Q: What surface does the binder cover, and what are the starting sequences?

The target, a GIY-YIG nuclease family protein from Salmonella enterica: MGLINELVYIIFMVMNVRFARTTGEKTYFNYIILCGGIIKIGRTANVNARLSELSFRLGIGCTLYSLFSYPSRQIACIAEKKAHEILKPYQTLPFNLKFGGSSEFFNVEPSIALSALAFTGGDIIYQHY

The starting minibinder, 63 residues long: YREFRVRDRREIYEDMLEIYRFALRIIRRLSRRRGLPSEDIEEVKRIAREIFLSMYRRAFRNR

Folding the sequences together gives this model.
Amino acid sequence: MGLINELVYIIFMVMNVRFARTTGEKTYFNYIILCGGIIKIGRTANVNARLSELSFRLGIGCTLYSLFSYPSRQIACIAEKKAHEILKPYQTLPFNLKFGGSSEFFNVEPSIALSALAFTGGDIIYQHY
Amino acid sequence: YREFRVRDRREIYEDMLEIYRFALRIIRRLSRRRGLPSEDIEEVKRIAREIFLSMYRRAFRNR
């Protein structure tokens, strides 16, 4: 289980980064990241950097649960905001810490977060098993 | 100051194929070393193919 997810993540990162460099296509992603029993939903152009930043800030190993791709920054922003609105009842402060983005954590099953983000569209391009 | 050459569609596509072939080699090497079951190997290959197709469609949609 863990080995296949590690391989999938490696393949995704290798291909996605290099494809973006080769094609020049701008990428607009929304992510769902698992952080010690809670999740974060946000927007990024660089998933690996965001994972590293969150893991460092929280002092725990965070993992990518899913990644959605969008045709524009504006569409990605709208999707992110709607997902946060849907999940607002589950909003939580990670370890009672305040920092940039600390209001974007939710104490909810990842599958429910996946549904909320998927409701607004986008293409799933990575999914943790 | 960097000089930027516009790359044609064939060059971009061939580079994407090389990236995809590289990913398949990684899958083969790591799967063999770790003894993954064939079902898992095929699933990872399927994921790699979907990533390639997704980027291909985006890169060549209007070009």
């Amino acid at each position: 289980m863990g080995l296949i997810n590690e391989l999938v993540y490696i393949i995704f990162m290798v291909m996605n980064v290099r494809f973006a460099r080769t094609t020049g296509e701008k990428t607009y992603f929304n992510y769902i990241i698992l952080c010690g029993g809670i999740i974060k939903i946000g927007r990024t152009a660089n998933v690996n950097a965001r994972l590293s930043e969150l893991s460092f800030r929280l002092g725990i190993g965070c993992t990518l649960y899913s990644l959605f791709s969008y045709p524009s920054r504006q569409i990605a922003c709208i999707a992110e905001k709607k997902a946060h609105e849907i999940l607002k009842p589950y909003q939580t402060l990670p370890f009672n810490l305040k920092f940039g983005g600390s209001s974007e954590f939710f104490n909810v099953e990842p599958s429910i977060a996946l549904s909320a983000l998927a409701f607004t569209g986008g293409d799933i391009i990575y999914q943790h098993y | 100051y960097r000089e930027f050459r516009v790359r044609d569609r064939r060059e971009i596509y061939e580079d994407m194929l090389e990236i995809y072939r590289f990913a398949l080699r990684i899958i083969r090497r790591l799967s063999r070393r770790r003894g993954l079951p064939s079902e898992d190997i095929e699933e990872v290959k399927r994921i790699a193919r979907e990533i390639f197709l997704s980027m291909y469609r985006r890169a060549f949609r209007n070009r």

A: Its two helices cover a largely hydrophobic, helical stretch near the target's N-terminus and reach neighboring strand and loop residues. All structures and effects on binding here are computed, not measured. Substitutions are always in the binder, and the residues they touch are the target's.

Q: What comes of isoleucine 26 to valine, leucine 36 to glutamine and alanine 48 to leucine? The originals touch target Ile11 and Val14, Leu3, and Met15, respectively.

A: A large predicted loss, with no reliable placement of the binder. Leucine may crowd the space beside Met15, but any of the three could be responsible.

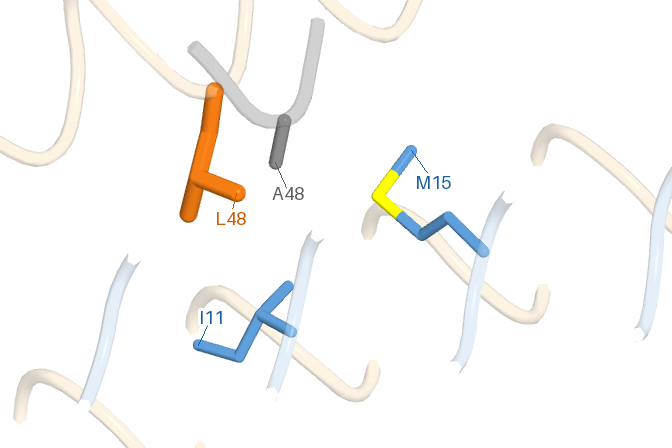
Alanine 48 to leucine near target Ile11 and Met15, with the old side chain gray, the new one orange and target residues blue. Throughout, dashed lines are the polar contacts of just the one model drawn; some don't hold up in repeat predictions, and the text doesn't count them.

Q: And aspartate 15 to asparagine, isoleucine 19 to threonine and methionine 55 to asparagine? Asp15 touches target Thr22; Ile19 touches Met15, Arg18 and Phe19; Met55 touches Phe19.

A: The prediction is essentially unchanged. The smaller threonine lets go of Phe19, while both asparagines keep their partners. Small effects may cancel.

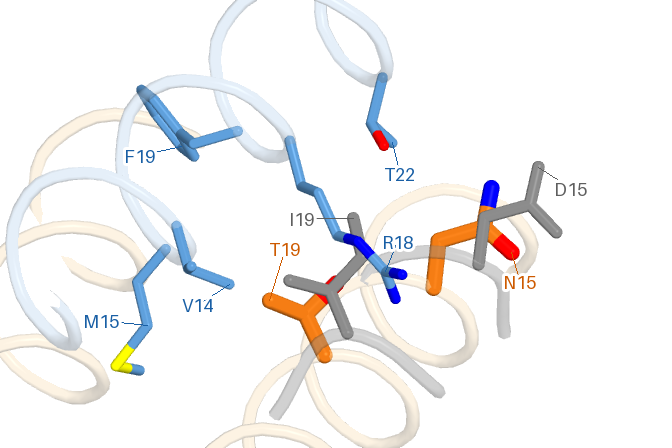
Isoleucine 19 to threonine and aspartate 15 to asparagine, with target Met15, Arg18, Phe19 and Thr22.

Q: Suppose isoleucine 19 to threonine comes with glutamate 43 to isoleucine and isoleucine 47 to alanine? Glu43 hydrogen-bonds to target Tyr129, and Ile47 rests on Val8 and Tyr129.

A: This comes out ahead in the prediction and becomes the best design so far. Thr19 hydrogen-bonds to Arg18, Ile43 packs against Ile4 and Tyr129, and Ala47 keeps both partners. Replacing a charge beside Ile4 with a hydrophobic group plausibly helps.

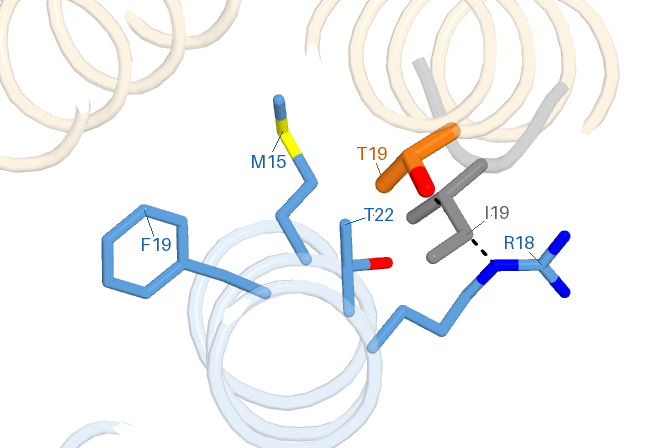
Isoleucine 19 to threonine, with target Met15, Arg18 and Phe19.

Q: From there, what about isoleucine 12 to arginine, leucine 30 to methionine and arginine 46 to isoleucine? The originals meet target Thr22, Leu7 and, faintly, Tyr129.

A: The calculation disfavors them. Arg12 shifts to Thr23, Met30 stays on Leu7, and Ile46 has no stable partner. Binder Leu36 also loses Leu7, so looser packing there may contribute.

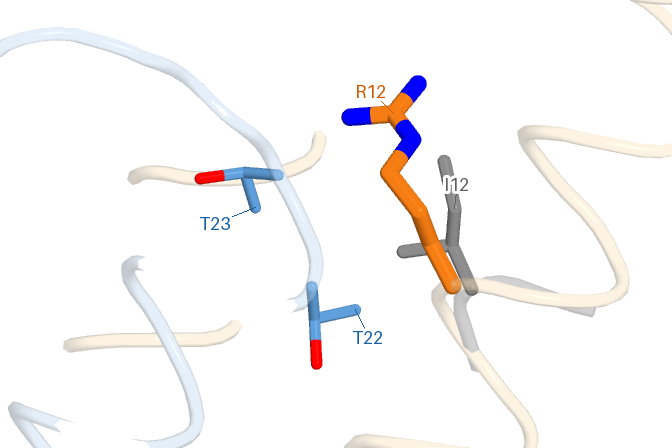
Isoleucine 12 to arginine, with target Thr22 and Thr23.

Q: How do leucine 30 to arginine, alanine 47 to proline and alanine 48 to glycine fare? Leu30 covers target Leu7, Ala47 meets Val8 and Tyr129, and Ala48 grazes Ile11 and Met15.

A: They fall far behind in the prediction, leaving the binder's position uncertain. Adjacent proline and glycine could destabilize the helix, and arginine puts charge on a hydrophobic patch.

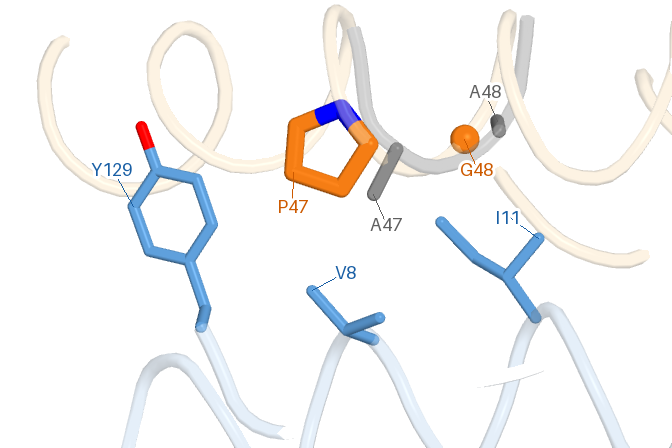
Alanine 47 to proline and alanine 48 to glycine, with target Val8, Ile11 and Tyr129.

Q: What if aspartate 15 to asparagine and methionine 55 to asparagine return? Asp15 touches target Thr22, and Met55 now touches Met15 and Phe19.

A: A predicted gain, and both are kept. Asn15 retains Thr22 and Asn55 only Phe19, which hardly explains it. This design differs from round two's only at binder positions 43 and 47, so that pair of substitutions appears useful.

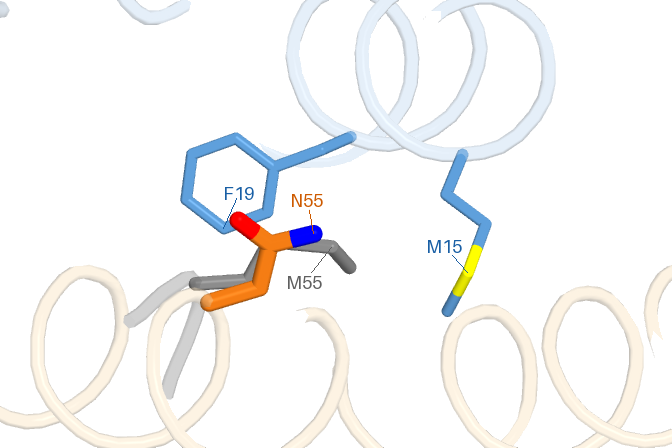
Methionine 55 to asparagine, with target Met15 and Phe19.

Q: Next are isoleucine 12 to leucine, threonine 19 to valine and serine 31 to glycine. Ile12 touches target Thr22, Thr19 touches Met15 and Arg18, and Ser31 brushes Leu7.

A: The variant is expected to be a weaker binder. Leu12 adds Thr23 and Val19 adds Phe19, but Gly31 has no lasting contact, and binder Asn15, Tyr20 and Ala23 each lose a partner. Glycine may loosen the helix.

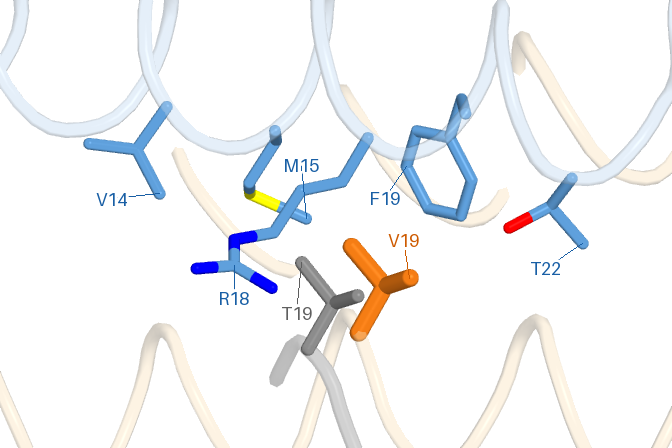
Threonine 19 to valine, with target Met15, Arg18 and Phe19.

Q: What about isoleucine 27 to lysine, arginine 58 to alanine and arginine 61 to methionine? Ile27 covers target Ile11. Arg58 lies against Phe19 and Ile125 and forms a salt bridge with Glu25; Arg61 forms one with Asp123.

A: These are predicted to weaken binding greatly, and no dependable complex emerges. Removing both salt bridges while placing a charge beside Ile11 is a plausible cause.

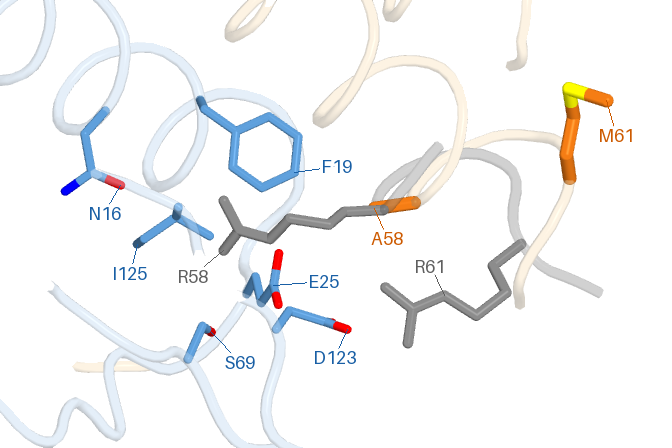
Arginine 58 to alanine and arginine 61 to methionine, overlaid on the earlier pose, with target Phe19, Glu25, Asp123 and Ile125.

Q: And serine 31 to arginine, isoleucine 51 to leucine and asparagine 55 to aspartate? Ser31 skims target Leu7, Ile51 touches Phe12 and Met15, and Asn55 touches Phe19.

A: The predicted loss is large. Leu51 adds Ile125, but Arg31 finds no steady partner, and binder Arg34 loses Leu3 and its salt bridge to Glu6. Asp55 keeps Phe19, where a negative charge is probably unwelcome.

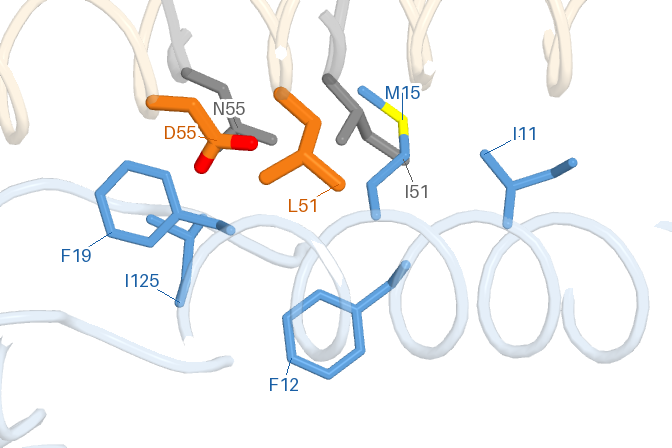
Isoleucine 51 to leucine and asparagine 55 to aspartate, with target Phe12, Met15, Phe19 and Ile125.

Q: Consider arginine 34 to tyrosine, isoleucine 43 to valine and asparagine 55 to methionine. Arg34 contacts target Leu3 and Glu6, Ile43 contacts Ile4 and Tyr129, and Asn55 contacts Phe19.

A: They come out behind in the prediction. Met55 regains Met15, but Tyr34 holds only Leu3 and Val43 scarcely reaches Ile4. The missing salt bridge and thinner packing may both matter.

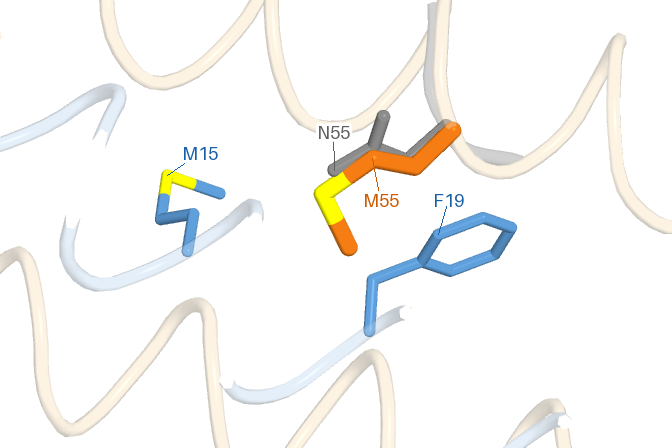
Asparagine 55 to methionine, with target Met15 and Phe19.

Q: What follows from leucine 36 to tyrosine and valine 44 to aspartate? Leu36 touches target Leu3 and Leu7; Val44 sits among Ile4, Leu7 and Val8.

A: The pair is strongly disfavored by the calculation, with no convincing bound arrangement. Burying aspartate among hydrophobic side chains is the likelier problem.

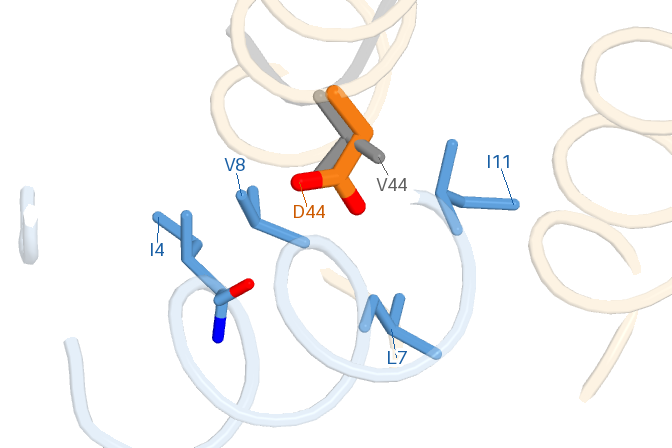
Valine 44 to aspartate, overlaid on the earlier pose, with target Ile4, Leu7 and Val8.

Q: And glutamate 3 to proline, leucine 36 to alanine and isoleucine 51 to phenylalanine? Glu3 has no regular partner, Leu36 touches target Leu3 and Leu7, and Ile51 touches Phe12 and Met15.

A: This is expected to be a stronger binder, and all three carry forward. Pro3 stays free and Ala36 only grazes Leu3, but Phe51 reaches Val8, Ile11, Phe12, Met15 and Tyr126. Its ring probably fills that hydrophobic pocket better.

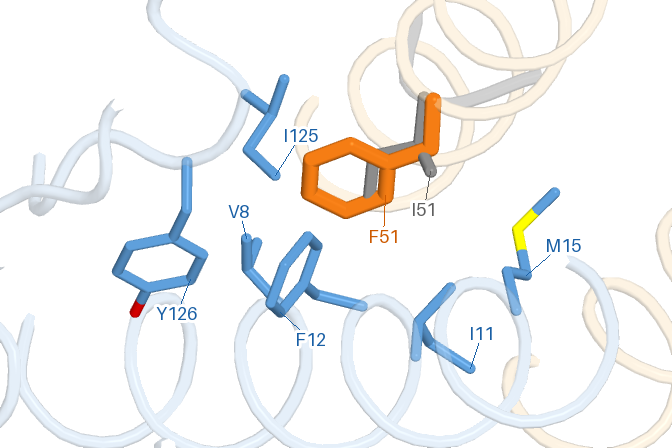
Isoleucine 51 to phenylalanine, with target Val8, Ile11, Phe12, Met15 and Tyr126.

Q: What about phenylalanine 22 to leucine, alanine 23 to lysine and phenylalanine 52 to tyrosine? Phe22 lies on target Val14 and Arg18, Ala23 faces Ile11 and Met15, and Phe52 brushes Met15.

A: Predicted binding weakens sharply, and the binder has no trustworthy placement. A long, charged lysine likely fits poorly where alanine sits.

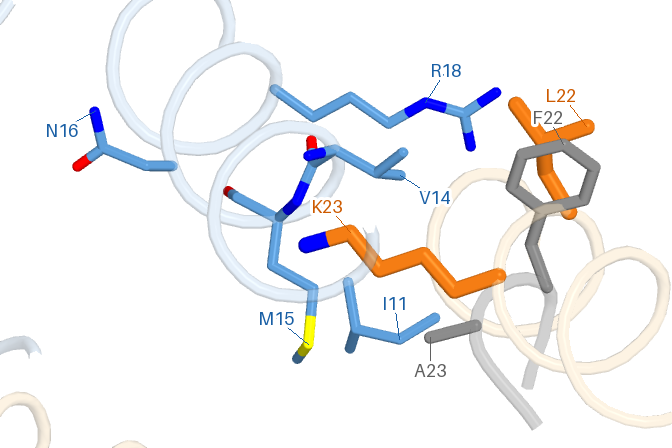
Alanine 23 to lysine and phenylalanine 22 to leucine, overlaid on the earlier pose, with target Ile11, Val14, Met15 and Arg18.

Q: How about phenylalanine 4 to arginine, arginine 5 to glutamine and isoleucine 27 to glutamine? Only Ile27 has a steady partner, target Ile11.

A: The calculation favors this set, making it the best design so far. Gln27 keeps Ile11, the other two remain unengaged, and binder Arg58 gains a hydrogen bond to Ser69. The contacts offer no clear explanation.

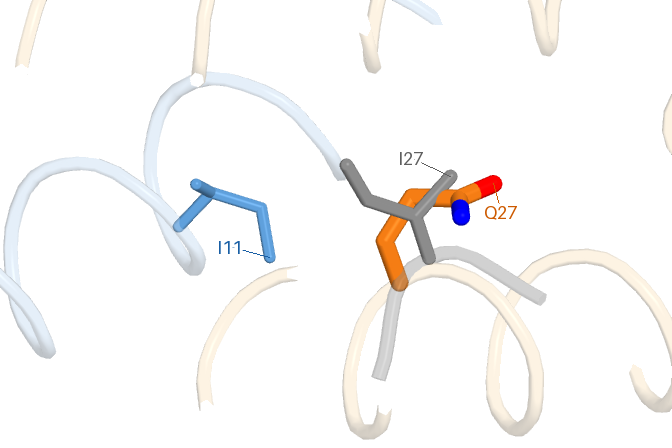
Isoleucine 27 to glutamine, with target Ile11.

Q: Then asparagine 15 to leucine, isoleucine 26 to leucine and alanine 48 to proline? Asn15 touches target Thr22, Ile26 touches Ile11 and Val14, and Ala48 skims Ile11 and Met15.

A: Predicted binding stays about level, so none is kept. Leu15 holds Thr22, Leu26 retains only Val14, and Pro48 meets Ile11, perhaps compensating.

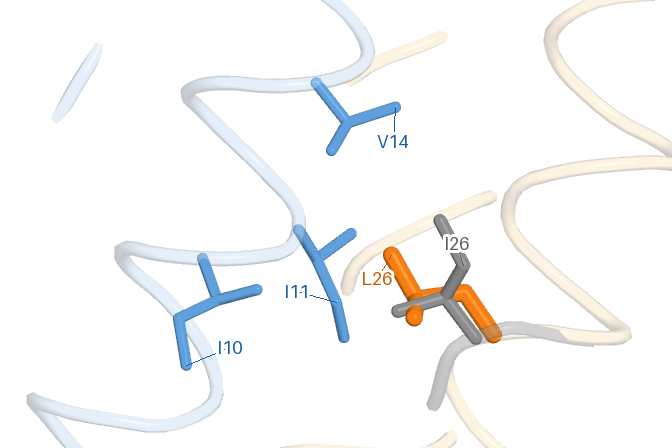
Isoleucine 26 to leucine, with target Ile11 and Val14.

Q: And glutamine 27 to methionine, alanine 36 to threonine and asparagine 55 to tyrosine? The originals touch target Ile11, Leu3 (lightly) and Phe19.

A: They come out far behind in the prediction. Met27 keeps Ile11, Thr36 grazes Leu7, and Tyr55 adds Thr23 and a hydrogen bond to Ala20's backbone. However, binder Arg58 loses Phe19 and Ile125, possibly displaced by the bulky ring.

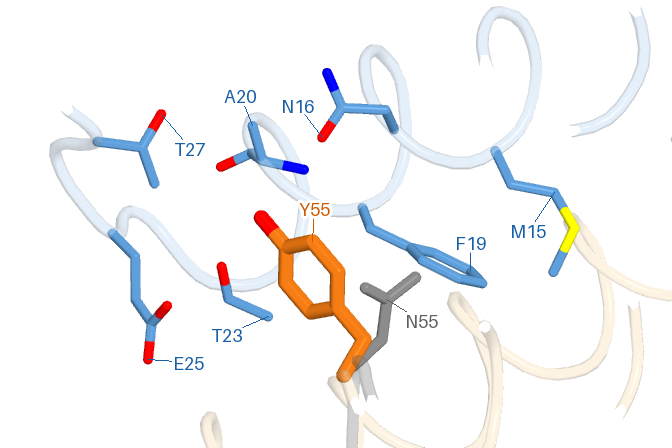
Asparagine 55 to tyrosine, with target Phe19, Ala20 and Thr23.

Q: What of serine 31 to lysine, alanine 47 to valine and arginine 58 to glutamine? Ser31 brushes target Leu7, Ala47 meets Val8 and Tyr129, and Arg58 contacts Phe19, Ile125 and Ser69.

A: A large predicted loss, without a credible docked position. Both rounds replacing binder Arg58 end this way, suggesting its reach and charge matter, though neither isolates it.

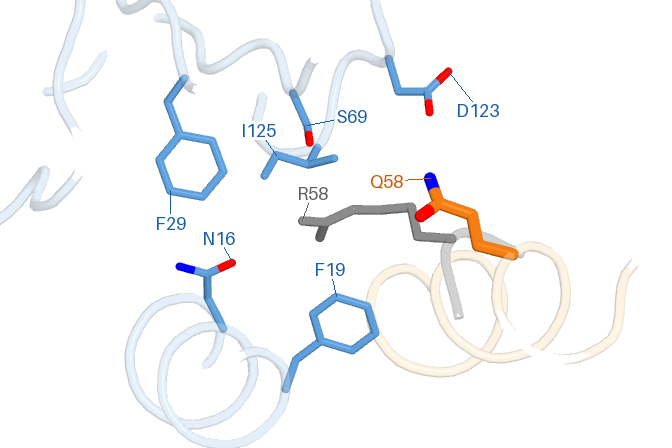
Arginine 58 to glutamine, overlaid on the earlier pose, with target Phe19, Ser69 and Ile125.

Q: Which design is best overall?

A: Round fourteen's, which also carries the substitutions from rounds three, six and twelve. It is predicted to bind far better than the start, with a confidently modelled interface.

Its sequence: YRPRQVRDRREIYENMLETYRFALRIQRRLSRRRGAPSEDIEIVKRAAREFFLSNYRRAFRNR

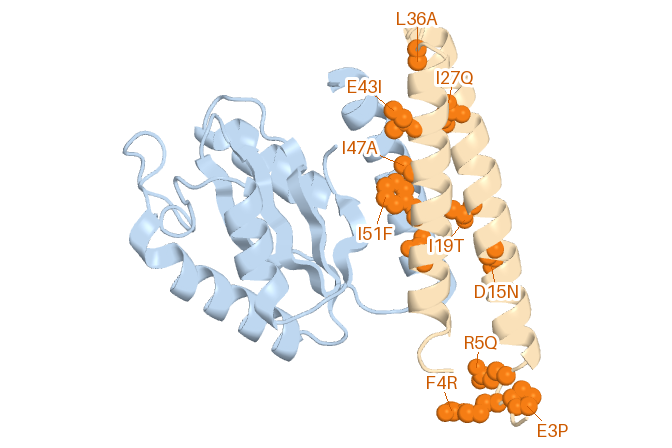
The final complex, with the target pale blue, the binder pale orange and side chains differing from the start as orange spheres.

Q: What does this target want from a binder?

A: The predictions favor hydrophobic cover along the target's helical face: binder Phe22, Ile26 and Leu30 on the first helix, and Ile43, Val44 and the aromatic Phe51 on the second. Small alanines suit positions 23 and 47, and neutral polar side chains suit 15, 19, 27 and 55. At the edges, binder Arg34 and Arg61 pair with target Glu6 and Asp123, while Arg58 reaches Phe19, Ile125 and Ser69.

The predictions disfavor variants that lose those arginines, put charge at binder positions 23, 27, 30 or 44, place glycine in the helices, or put aspartate or tyrosine at 55. Since substitutions come in groups, each single-position preference remains an inference.